The target is the ribosomal protein S18 acetylase RimI from Paenibacillus.

Target sequence: MELELRLFDGNDILQCVDTFINVFNQDPWNDEWSTDTAYRYLIDFTNTPGFTGVVAVDGEEMIGFIFGASKHWWSGKEFFINEMCVSVQKQKTGVGSALMRFLIEKLESDEISNVTLLTDRGIPAEVFYKKNGFTEIDRLVFLNKNLS

Starting antibody Fv, with heavy (H:) and light (L:) chains each numbered sequentially: VH: QVQLLESGGKLVKPGGSLRLSCAASGFTFRRNHMIWIRQAPGKGLEWISYISAFNGKTIYADSLMGRFTISRDNAKNSLYLQMNSLRTEDTAVYYCARRPVPGPYRRVYGNYLNHWGQGTLVTVSS VL: DIVMTQSPLSLPVTPGEPASISCRSSQSLLHSDLGNLLEWYLQKPGQSPQLLIYLASRRASGVPDRFSGSGSGTDFTLKISRVEAEDAGVYYCMQSLQSLRTFGGGTKVEIK

In silico complex, binder last:
Amino acid sequence: MELELRLFDGNDILQCVDTFINVFNQDPWNDEWSTDTAYRYLIDFTNTPGFTGVVAVDGEEMIGFIFGASKHWWSGKEFFINEMCVSVQKQKTGVGSALMRFLIEKLESDEISNVTLLTDRGIPAEVFYKKNGFTEIDRLVFLNKNLS
Amino acid sequence: QVQLLESGGKLVKPGGSLRLSCAASGFTFRRNHMIWIRQAPGKGLEWISYISAFNGKTIYADSLMGRFTISRDNAKNSLYLQMNSLRTEDTAVYYCARRPVPGPYRRVYGNYLNHWGQGTLVTVSS
Amino acid sequence: DIVMTQSPLSLPVTPGEPASISCRSSQSLLHSDLGNLLEWYLQKPGQSPQLLIYLASRRASGVPDRFSGSGSGTDFTLKISRVEAEDAGVYYCMQSLQSLRTFGGGTKVEIK
């Protein structure tokens, strides 16, 4: 494996779309993304003020990415991770950890003070993030209102 | 309050046909995948059919041997199961269930069936 | 198809005593991102099934803490620490790893 980690740029978007669909349209996710719907979903992040993306490439093949955006706070800048995706063939090979480490180093160089995200309780993704230095903010709730 | 109400179960002779309905209320029907599950008398549960909320994609258990067709009418908040060439082994209580389509922050993937109807009994007997 | 095997088929229990139900799958249900895609359902007499446990160990809303799920990969267990009369019924495990869901054969818990 010839792993390259670098910042996302606009020419990467279609490969990110393909990687995303291949991960999430399969079992057990069974999403129903088309190229158009996945493109609109991912491109919206890239058009967000403060956007930063990182990608992992093996040779010419996109194998993972992280998308997020920073916001200004009175005490500094904070970054929120919106989406993380690692190709099925490369899961459990350390690509996820490498992507996260690369992102964190980039954010530290940009003087970002905090990184936050949302994930489900009690799943391997939660363990992955905690191994990468994340801790739970247990005073917050996530609330939903259905407007349908 | 989520409600699912199956109807149309009755006594049918082998070789016959029957259409089951499931009326839905208390949630946005068009944003939910829908599922039929059956239970023969004194037996366990069998997942039998699924229909996508988005593209109408359908999945059937092999045990149905192509004899059943799942469909939905979003305007009527209704799920249907058309059963043809009925056999005695199709005798069962038929339940409908729903799975919400996940959103970005609700990637709790709808893998569990937390809302079931009360069931409708289909009896296939000569 | 993933075959789900439950044991025992029938489990008579004295009120207040613990109960343990085993479920085995023909292939691993462990997903690298999501964990163990295994659910437990209870069907009380005369009722439709209700969800008890998802992701092998997470209690659904309103499920008492005397119910606990454990296990990983291919071997899973549902435990009831102190069985109550209302716990009588048939317990089913179900895999949710594949689009074609499959249930275990059920375990009938009877209160003696």
């Amino acid at each position: 494996m010839e792993l390259e980690l670098r910042l996302f740029d606009g020419n990467d978007i279609l490969q990110c779309v393909d990687t995303f669909i291949n991960v999430f349209n399969q079992d057990p996710w069974n999403d129903e993304w088309s190229t158009d719907t996945a493109y609109r979903y991912l491109i919206d992040f890239t058009n967000t003020p403060g956007f930063t993306g990182v990608v992992a490439v093996d040779g010419e093949e996109m194998i993972g990415f992280i998308f997020g955006a920073s916001k200004h706070w009175w005490s500094g800048k904070e970054f929120f991770i919106n989406e993380m995706c690692v190709s099925v063939q490369k899961q459990k090979t350390g690509v996820g950890s490498a992507l996260m480490r690369f992102l964190i180093e980039k954010l530290e160089s940009d003087e970002i003070s905090n990184v936050t995200l949302l994930t489900d309780r009690g799943i391997p993704a939660e363990v992955f993030y905690k191994k990468n230095g994340f801790t739970e903010i247990d005073r917050l709730v996530f609330l939903n209102k259905n407007l349908s | 309050q989520v409600q699912l109400l199956e109807s149309g179960g009755k006594l049918v002779k082998p070789g016959g046909s029957l259409r089951l309905s499931c009326a839905a209320s208390g949630f946005t029907f068009r944003r939910n995948h829908m599922i039929w599950i059956r239970q023969a008398p004194g037996k366990g549960l069998e997942w039998i059919s699924y229909i996508s909320a988005f593209n109408g994609k359908t999945i059937y258990a092999d045990s149905l041997m192509g004899r059943f067709t799942i469909s939905r009418d979003n305007a009527k908040n209704s799920l249907y199961l058309q059963m043809n060439s009925l056999r005695t082994e199709d005798t069962a209580v038929y339940y409908c269930a729903r799975r919400p389509v996940p959103g970005p922050y609700r990637r709790v993937y709808g893998n569990y069936l937390n809302h079931w109807g009360q069931g409708t009994l289909v009896t296939v007997s000569s | 198809d993933i075959v789900m095997t439950q044991s025992p088929l029938s489990l008579p229990v004295t009120p207040g005593e613990p109960a343990s139900i085993s479920c085995r799958s023909s292939q691993s249900l462990l997903h690298s991102d999501l964990g163990n895609l295994l659910e437990w359902y209870l069907q009380k007499p005369g009722q439709s099934p209700q969800l008890l446990i998802y992701l092998a160990s997470r209690r659904a809303s309103g499920v008492p803490d005397r119910f606990s799920g454990s296990g990983s990969g291919t071997d899973f267990t549902l435990k009831i620490s102190r069985v109550e009369a209302e716990d009588a019924g048939v317990y089913y495990c179900m895999q949710s790893l594949q689009s074609l869901r499959t249930f275990g054969g059920g375990t009938k818990v009877e209160i003696k």

Every structure and effect described here comes from computational prediction, and none has been confirmed by experiment.

The binder carrying H:Asn55Asp is predicted to underperform the starting design. The swap puts a negative charge in CDR-H2, but neither sequence yields a reliable pose, so no contact explains the decline. The starting design remains the parent sequence.

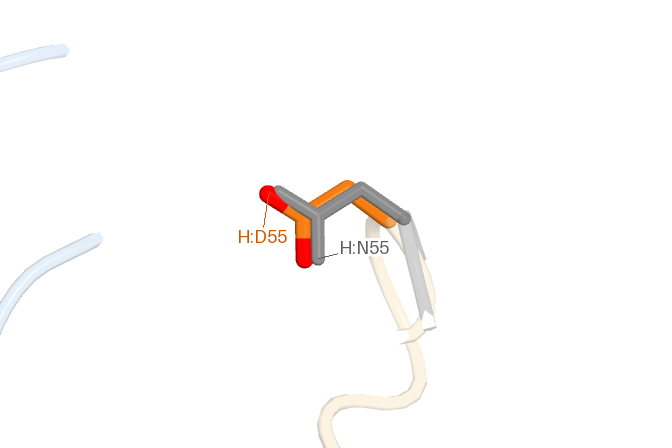
H:Asn55Asp, with the old binder laid onto the new pose and no target residue near enough to draw; close-ups show old side chains in gray, new ones in orange and target residues in blue. These views use one predicted model apiece and draw its polar contacts as dashes; some don't hold up in repeat predictions, and the text doesn't count them.

When introduced together, H:Phe54Ile and H:Val108Leu improve predicted binding. A credible pose now emerges, in which H:Ile54 of CDR-H2 grazes the target's Glu32 and H:Leu108 of CDR-H3 rests against its Asp120. The longer leucine may reach surface that valine could not, although neither swap can be credited alone. This mutant becomes the parent sequence.

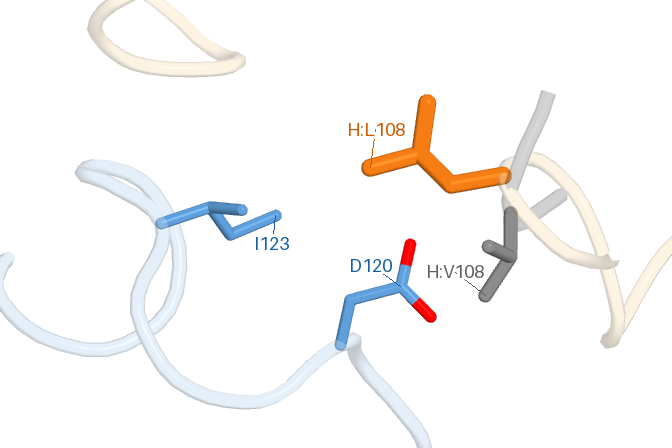
H:Val108Leu beside target Asp120 and Ile123.

L:Arg58Ile with L:Ser99Pro is expected to weaken binding. In the parent sequence, L:Arg58 of CDR-L2 lies against target Arg121, and the backbone of L:Ser99 in CDR-L3 hydrogen-bonds to target Asp27. The mutant has no dependable pose. Proline lacks an amide hydrogen and restricts the backbone, so it could plausibly break that bond.

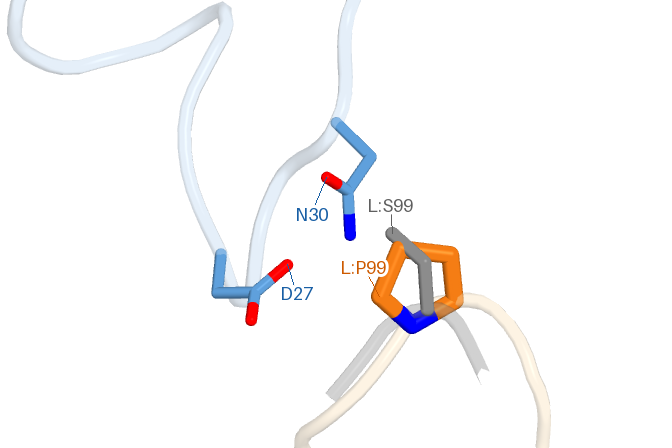
L:Ser99Pro beside target Asp27 and Asn30.

The H:Ile54Asp, L:His31Leu mutant loses much of its predicted affinity and cannot be placed with confidence. L:His31 of CDR-L1 had packed against target Pro28 and Trp29, which may suit a flat ring better than a branched chain. Aspartate at H:54 would also bring a like charge toward target Glu32. Either swap could be responsible.

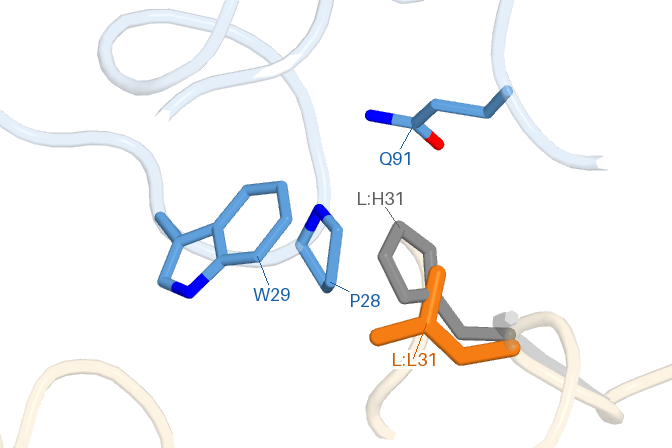
L:His31Leu, laid onto the earlier design's pose, with target Pro28, Trp29 and Gln91.

H:Arg31Gln with L:Gly35Ile weakens modelled binding and leaves the pose uncertain. The original residues make only glancing contacts, H:Arg31 of CDR-H1 with target Ser148 and L:Gly35 of CDR-L1 with target Pro124. These explain little, though isoleucine may crowd the site or disfavor a loop shape that glycine allows.

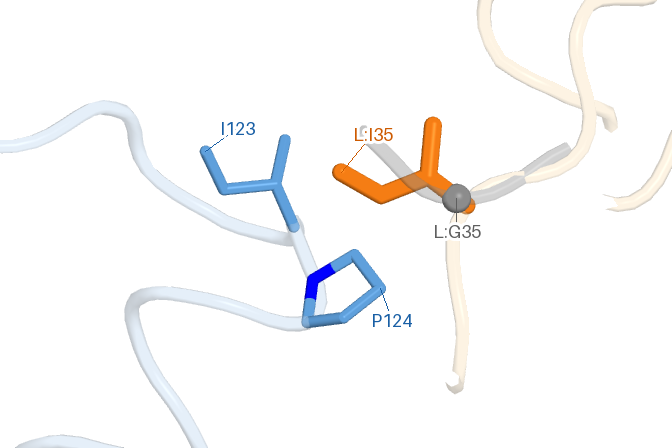
L:Gly35Ile beside target Ile123 and Pro124.

One would expect the H:Ile54Thr, L:Leu97Lys mutant to bind about as tightly as the parent sequence. The threonine turns a slight contact with target Glu32 into a hydrogen bond, while the lysine in CDR-L3 gives up leucine's packing on target Pro28 and merely brushes Asp27, Pro28 and Asn30. Gain and loss may cancel, and neither swap is kept.

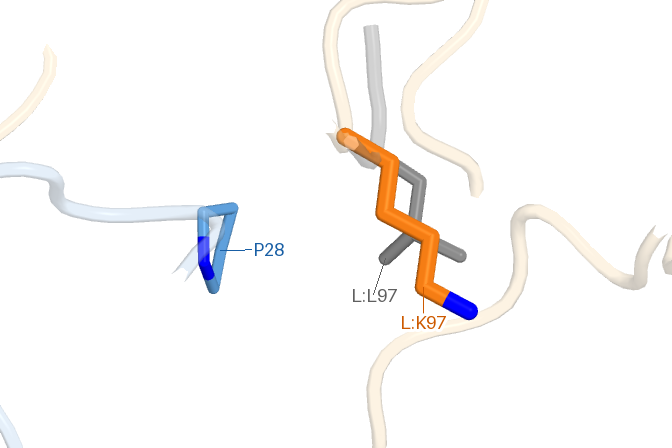
L:Leu97Lys beside target Pro28.

The binder carrying H:Tyr105Phe and H:Leu108Asp is predicted to fall far behind the parent sequence. H:Tyr105 of CDR-H3 had nestled against target Phe80, Leu118 and Phe142 while hydrogen-bonding to Asn82. Phenylalanine keeps the ring but lacks the hydroxyl, and aspartate at H:108 would face the similarly charged target Asp120. Both could contribute, and no reliable pose remains.

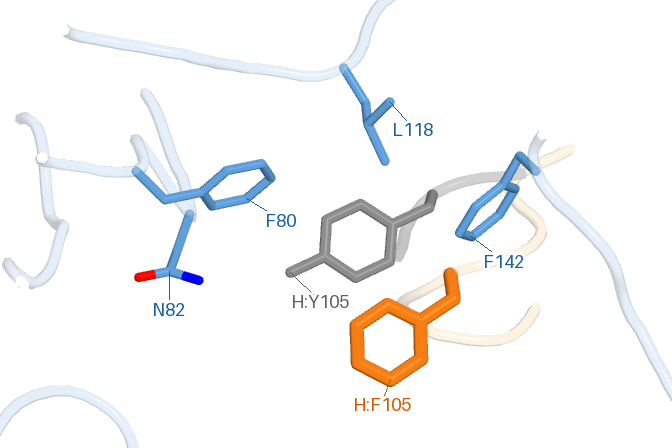
H:Tyr105Phe among target Phe80, Asn82, Leu118 and Phe142.

Introducing L:Ser32Gly and L:Leu34Arg into CDR-L1 impairs predicted binding. L:Ser32 had hydrogen-bonded to target Gln91 and packed against Lys92, while L:Leu34 covered target Pro28 and Trp29. The mutant's placement is uncertain, perhaps because glycine removes a hydroxyl and arginine brings charge to a largely nonpolar patch.

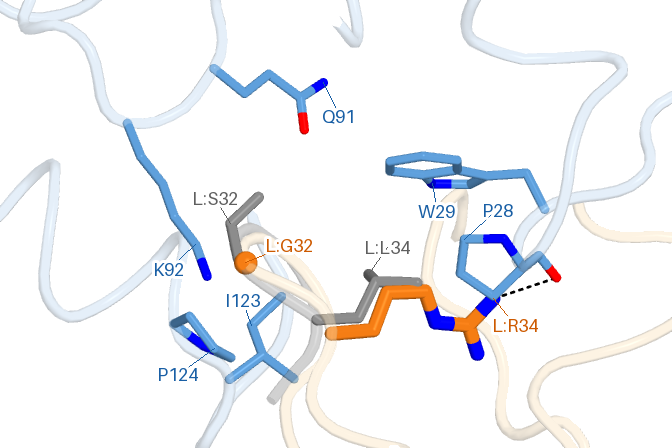
L:Leu34Arg and L:Ser32Gly with target Pro28, Trp29, Gln91, Lys92, Ile123 and Pro124.

H:Ser52Asn with L:Leu97Ile is expected to weaken binding sharply, and no convincing pose is found. H:Ser52 of CDR-H2 had hydrogen-bonded to target Glu32, and L:Leu97 had leaned on target Pro28. Since L:97 accepted lysine in an earlier pair, suspicion falls on the bulkier asparagine, although isoleucine's branching near the backbone could also matter.

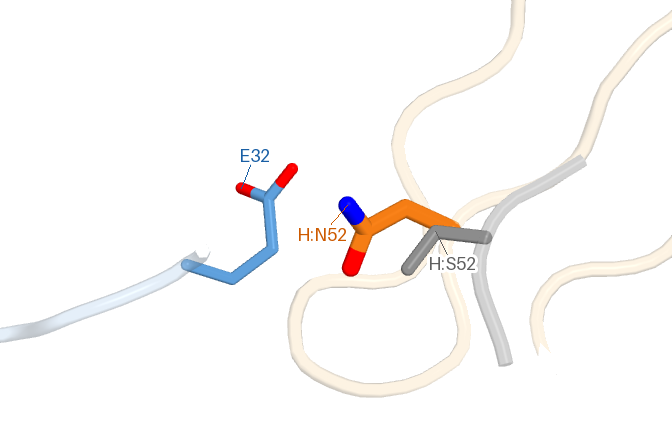
H:Ser52Asn beside target Glu32.

The H:Ile54Leu, H:Arg107Val mutant suffers a large loss of predicted affinity and has no settled pose. H:Arg107 of CDR-H3 had packed against target Phe24 and Trp29 and formed a salt bridge with Glu83. Valine offers neither the reach nor the charge, making it a likelier cause than the modest swap at H:54, which only skimmed target Glu32.

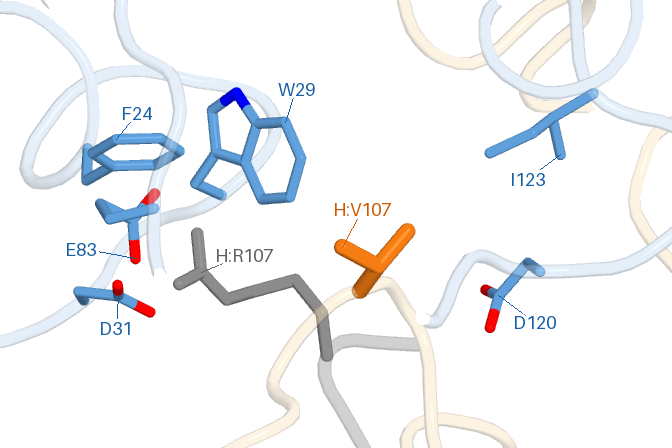
H:Arg107Val among target Phe24, Trp29, Asp31, Glu83, Asp120 and Ile123.

H:Tyr50Phe has essentially no effect on computed binding. Without its hydroxyl, this CDR-H2 residue loses a hydrogen bond to target Glu32 and retains only faint contact. The backbone of H:Asn55 gains a bond to the same glutamate, which may compensate. The parent sequence is unchanged.

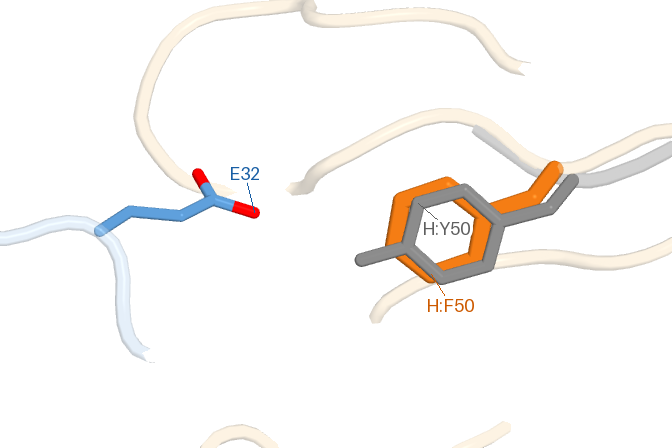
H:Tyr50Phe beside target Glu32.

One would expect the H:Arg31Glu, H:Tyr105Ala mutant to bind more weakly than the parent sequence. The first swap reverses a charge at the fringe, near target Ser148. The second removes both the ring that met target Phe80, Leu118 and Phe142 and the hydroxyl that reached Asn82. That seems the greater loss, but the pose is unreliable and the swaps are not separated.

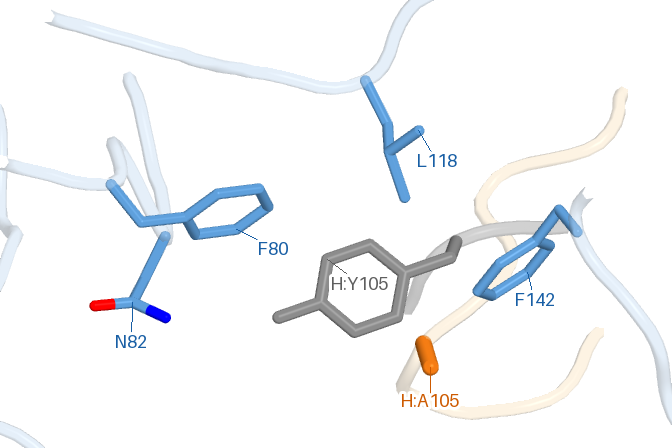
H:Tyr105Ala among target Phe80, Asn82, Leu118 and Phe142.

The binder carrying L:Ser99Ala is predicted to outperform the parent sequence and takes its place. The backbone hydrogen bond to target Asp27 is present before and after, so the contacts do not explain the gain. The serine hydroxyl appears dispensable, and alanine, unlike proline, preserves the backbone amide hydrogen.

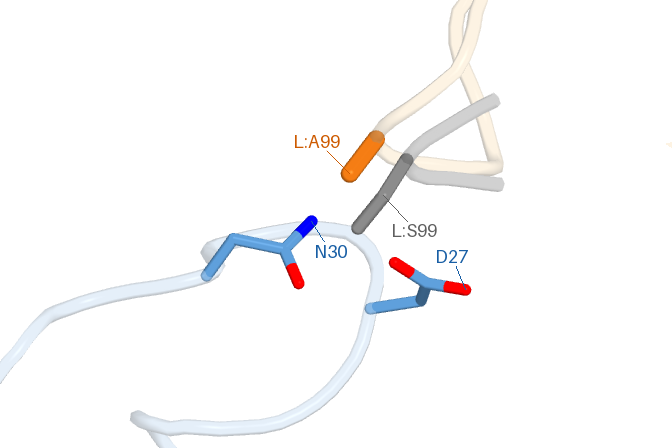
L:Ser99Ala beside target Asp27 and Asn30.

When introduced together, H:His33Arg and L:Asp33Glu improve predicted binding. In CDR-H1, histidine had scarcely reached target Glu32, whereas the longer arginine hydrogen-bonds to the backbone of target Trp29 and Asn30. In CDR-L1, glutamate keeps aspartate's backbone-to-backbone bond with target Ala125.

The surroundings also shift. Target Glu32 exchanges its bonds to H:Tyr50 and H:Ser52 for bonds to the backbone of H:Ala53 and H:Ile54, H:Thr28 gains a bond to target Ser148, and L:Leu34 slips off target Pro28. The benefit may lie in this broader rearrangement, and both swaps enter the parent sequence.

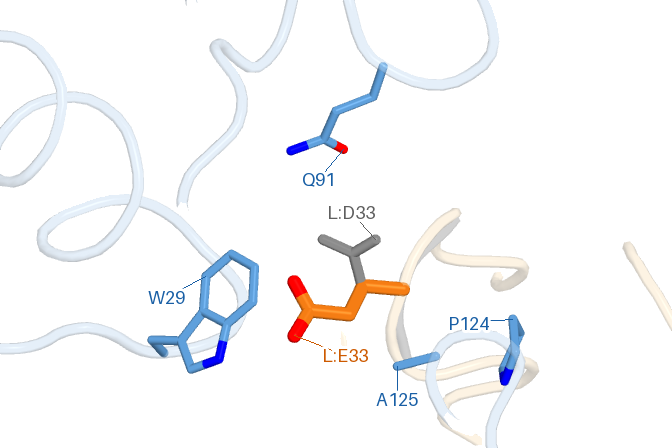
L:Asp33Glu with target Trp29, Gln91, Pro124 and Ala125.

H:Thr28Asn is expected to leave binding about as it is. The CDR-H1 threonine had packed against and hydrogen-bonded to target Ser148, which asparagine hardly touches. H:Arg33 also loses its bond to target Asn30, while L:Arg58 is relieved of a close like-charge approach to target Arg121. These changes may be minor or offsetting, and threonine stays.

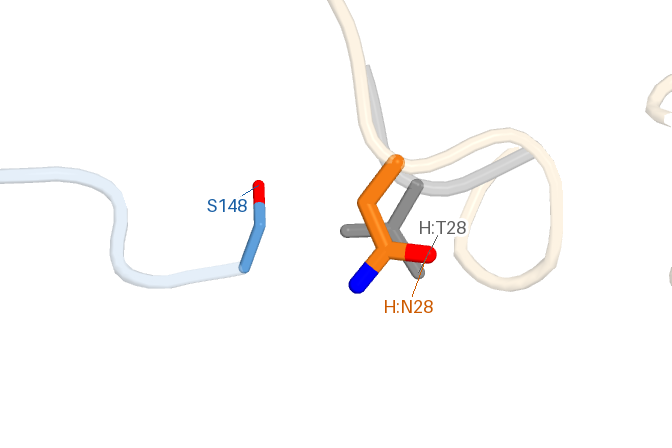
H:Thr28Asn beside target Ser148.

The H:Asn111Arg mutant gains predicted affinity and becomes the parent sequence. The CDR-H3 asparagine had only grazed target Pro28, but arginine is long enough to hydrogen-bond to its backbone, a plausible source of the gain. Elsewhere, H:Thr28 bonds to the backbone of target Ser148, L:Ala99 packs against target Asn30, and L:Arg58 settles on target Gly122 with less charge conflict at Arg121. H:Arg33 loses both of its bonds to the target backbone, so these appear not to be essential.

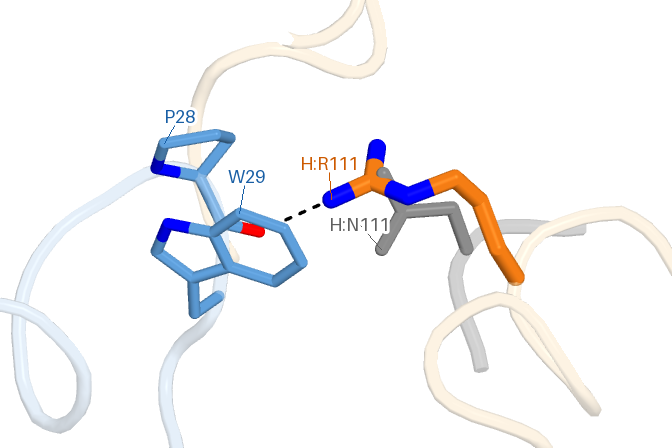
H:Asn111Arg beside target Pro28 and Trp29.

H:Asn55Asp with L:Arg58Asp makes little difference to modelled binding. H:Asp55 retains asparagine's packing and backbone bond with target Glu32, though it places a like charge nearby. L:Asp58 gives up arginine's packing on target Arg121 and Gly122 and finds no stable partner. L:Leu55 also leaves target Ile123, and H:Thr28 loses its bond to the Ser148 backbone. The contacts do not explain why these losses cost so little, and the pair is not retained.

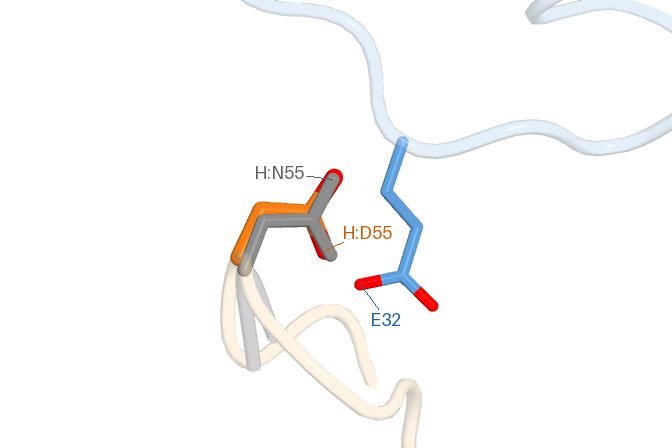
H:Asn55Asp beside target Glu32.

The best design therefore carries H:His33Arg, H:Phe54Ile, H:Val108Leu, H:Asn111Arg, L:Asp33Glu and L:Ser99Ala. It is predicted to bind far better than the starting design, with a confidently modelled interface.

Final sequence: VH: QVQLLESGGKLVKPGGSLRLSCAASGFTFRRNRMIWIRQAPGKGLEWISYISAINGKTIYADSLMGRFTISRDNAKNSLYLQMNSLRTEDTAVYYCARRPVPGPYRRLYGRYLNHWGQGTLVTVSS VL: DIVMTQSPLSLPVTPGEPASISCRSSQSLLHSELGNLLEWYLQKPGQSPQLLIYLASRRASGVPDRFSGSGSGTDFTLKISRVEAEDAGVYYCMQSLQALRTFGGGTKVEIK

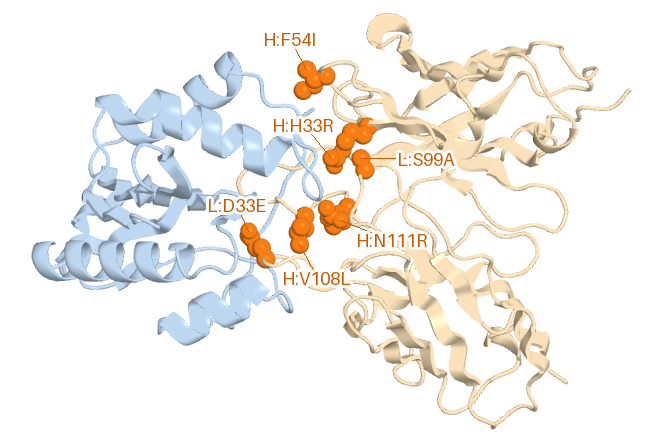
The final complex, with the target in pale blue, the binder in pale orange and side chains that differ from the start as orange spheres.

The predictions favor a binder anchored by CDR-H3. They call for tyrosine at H:105, to meet target Phe80, Leu118, Phe142 and Asn82, and a long cationic side chain at H:107, to pack on Phe24 and form salt bridges with Asp31 and Glu83. Leucine suits H:108 against Asp120, and arginine at H:111 reaches the Pro28 backbone. In the light chain, they favor L:His31 and L:Leu34 around the target's Pro28–Trp29 loop, serine at L:32 for Gln91, and alanine at L:99. Backbone bonds matter throughout, joining L:Glu33 to Ala125, L:Ala99 to Asp27 and H:53 through H:55 to Glu32, beside a small serine at H:52.

Positions H:28, H:50 and L:58 appear more forgiving. The predictions discourage shortening H:105 or H:107, acidic residues at H:54 or H:108, bulk at H:52 or L:35, arginine at L:34 and proline at L:99. Each of these was tested alongside another swap, so the individual cautions remain inferences.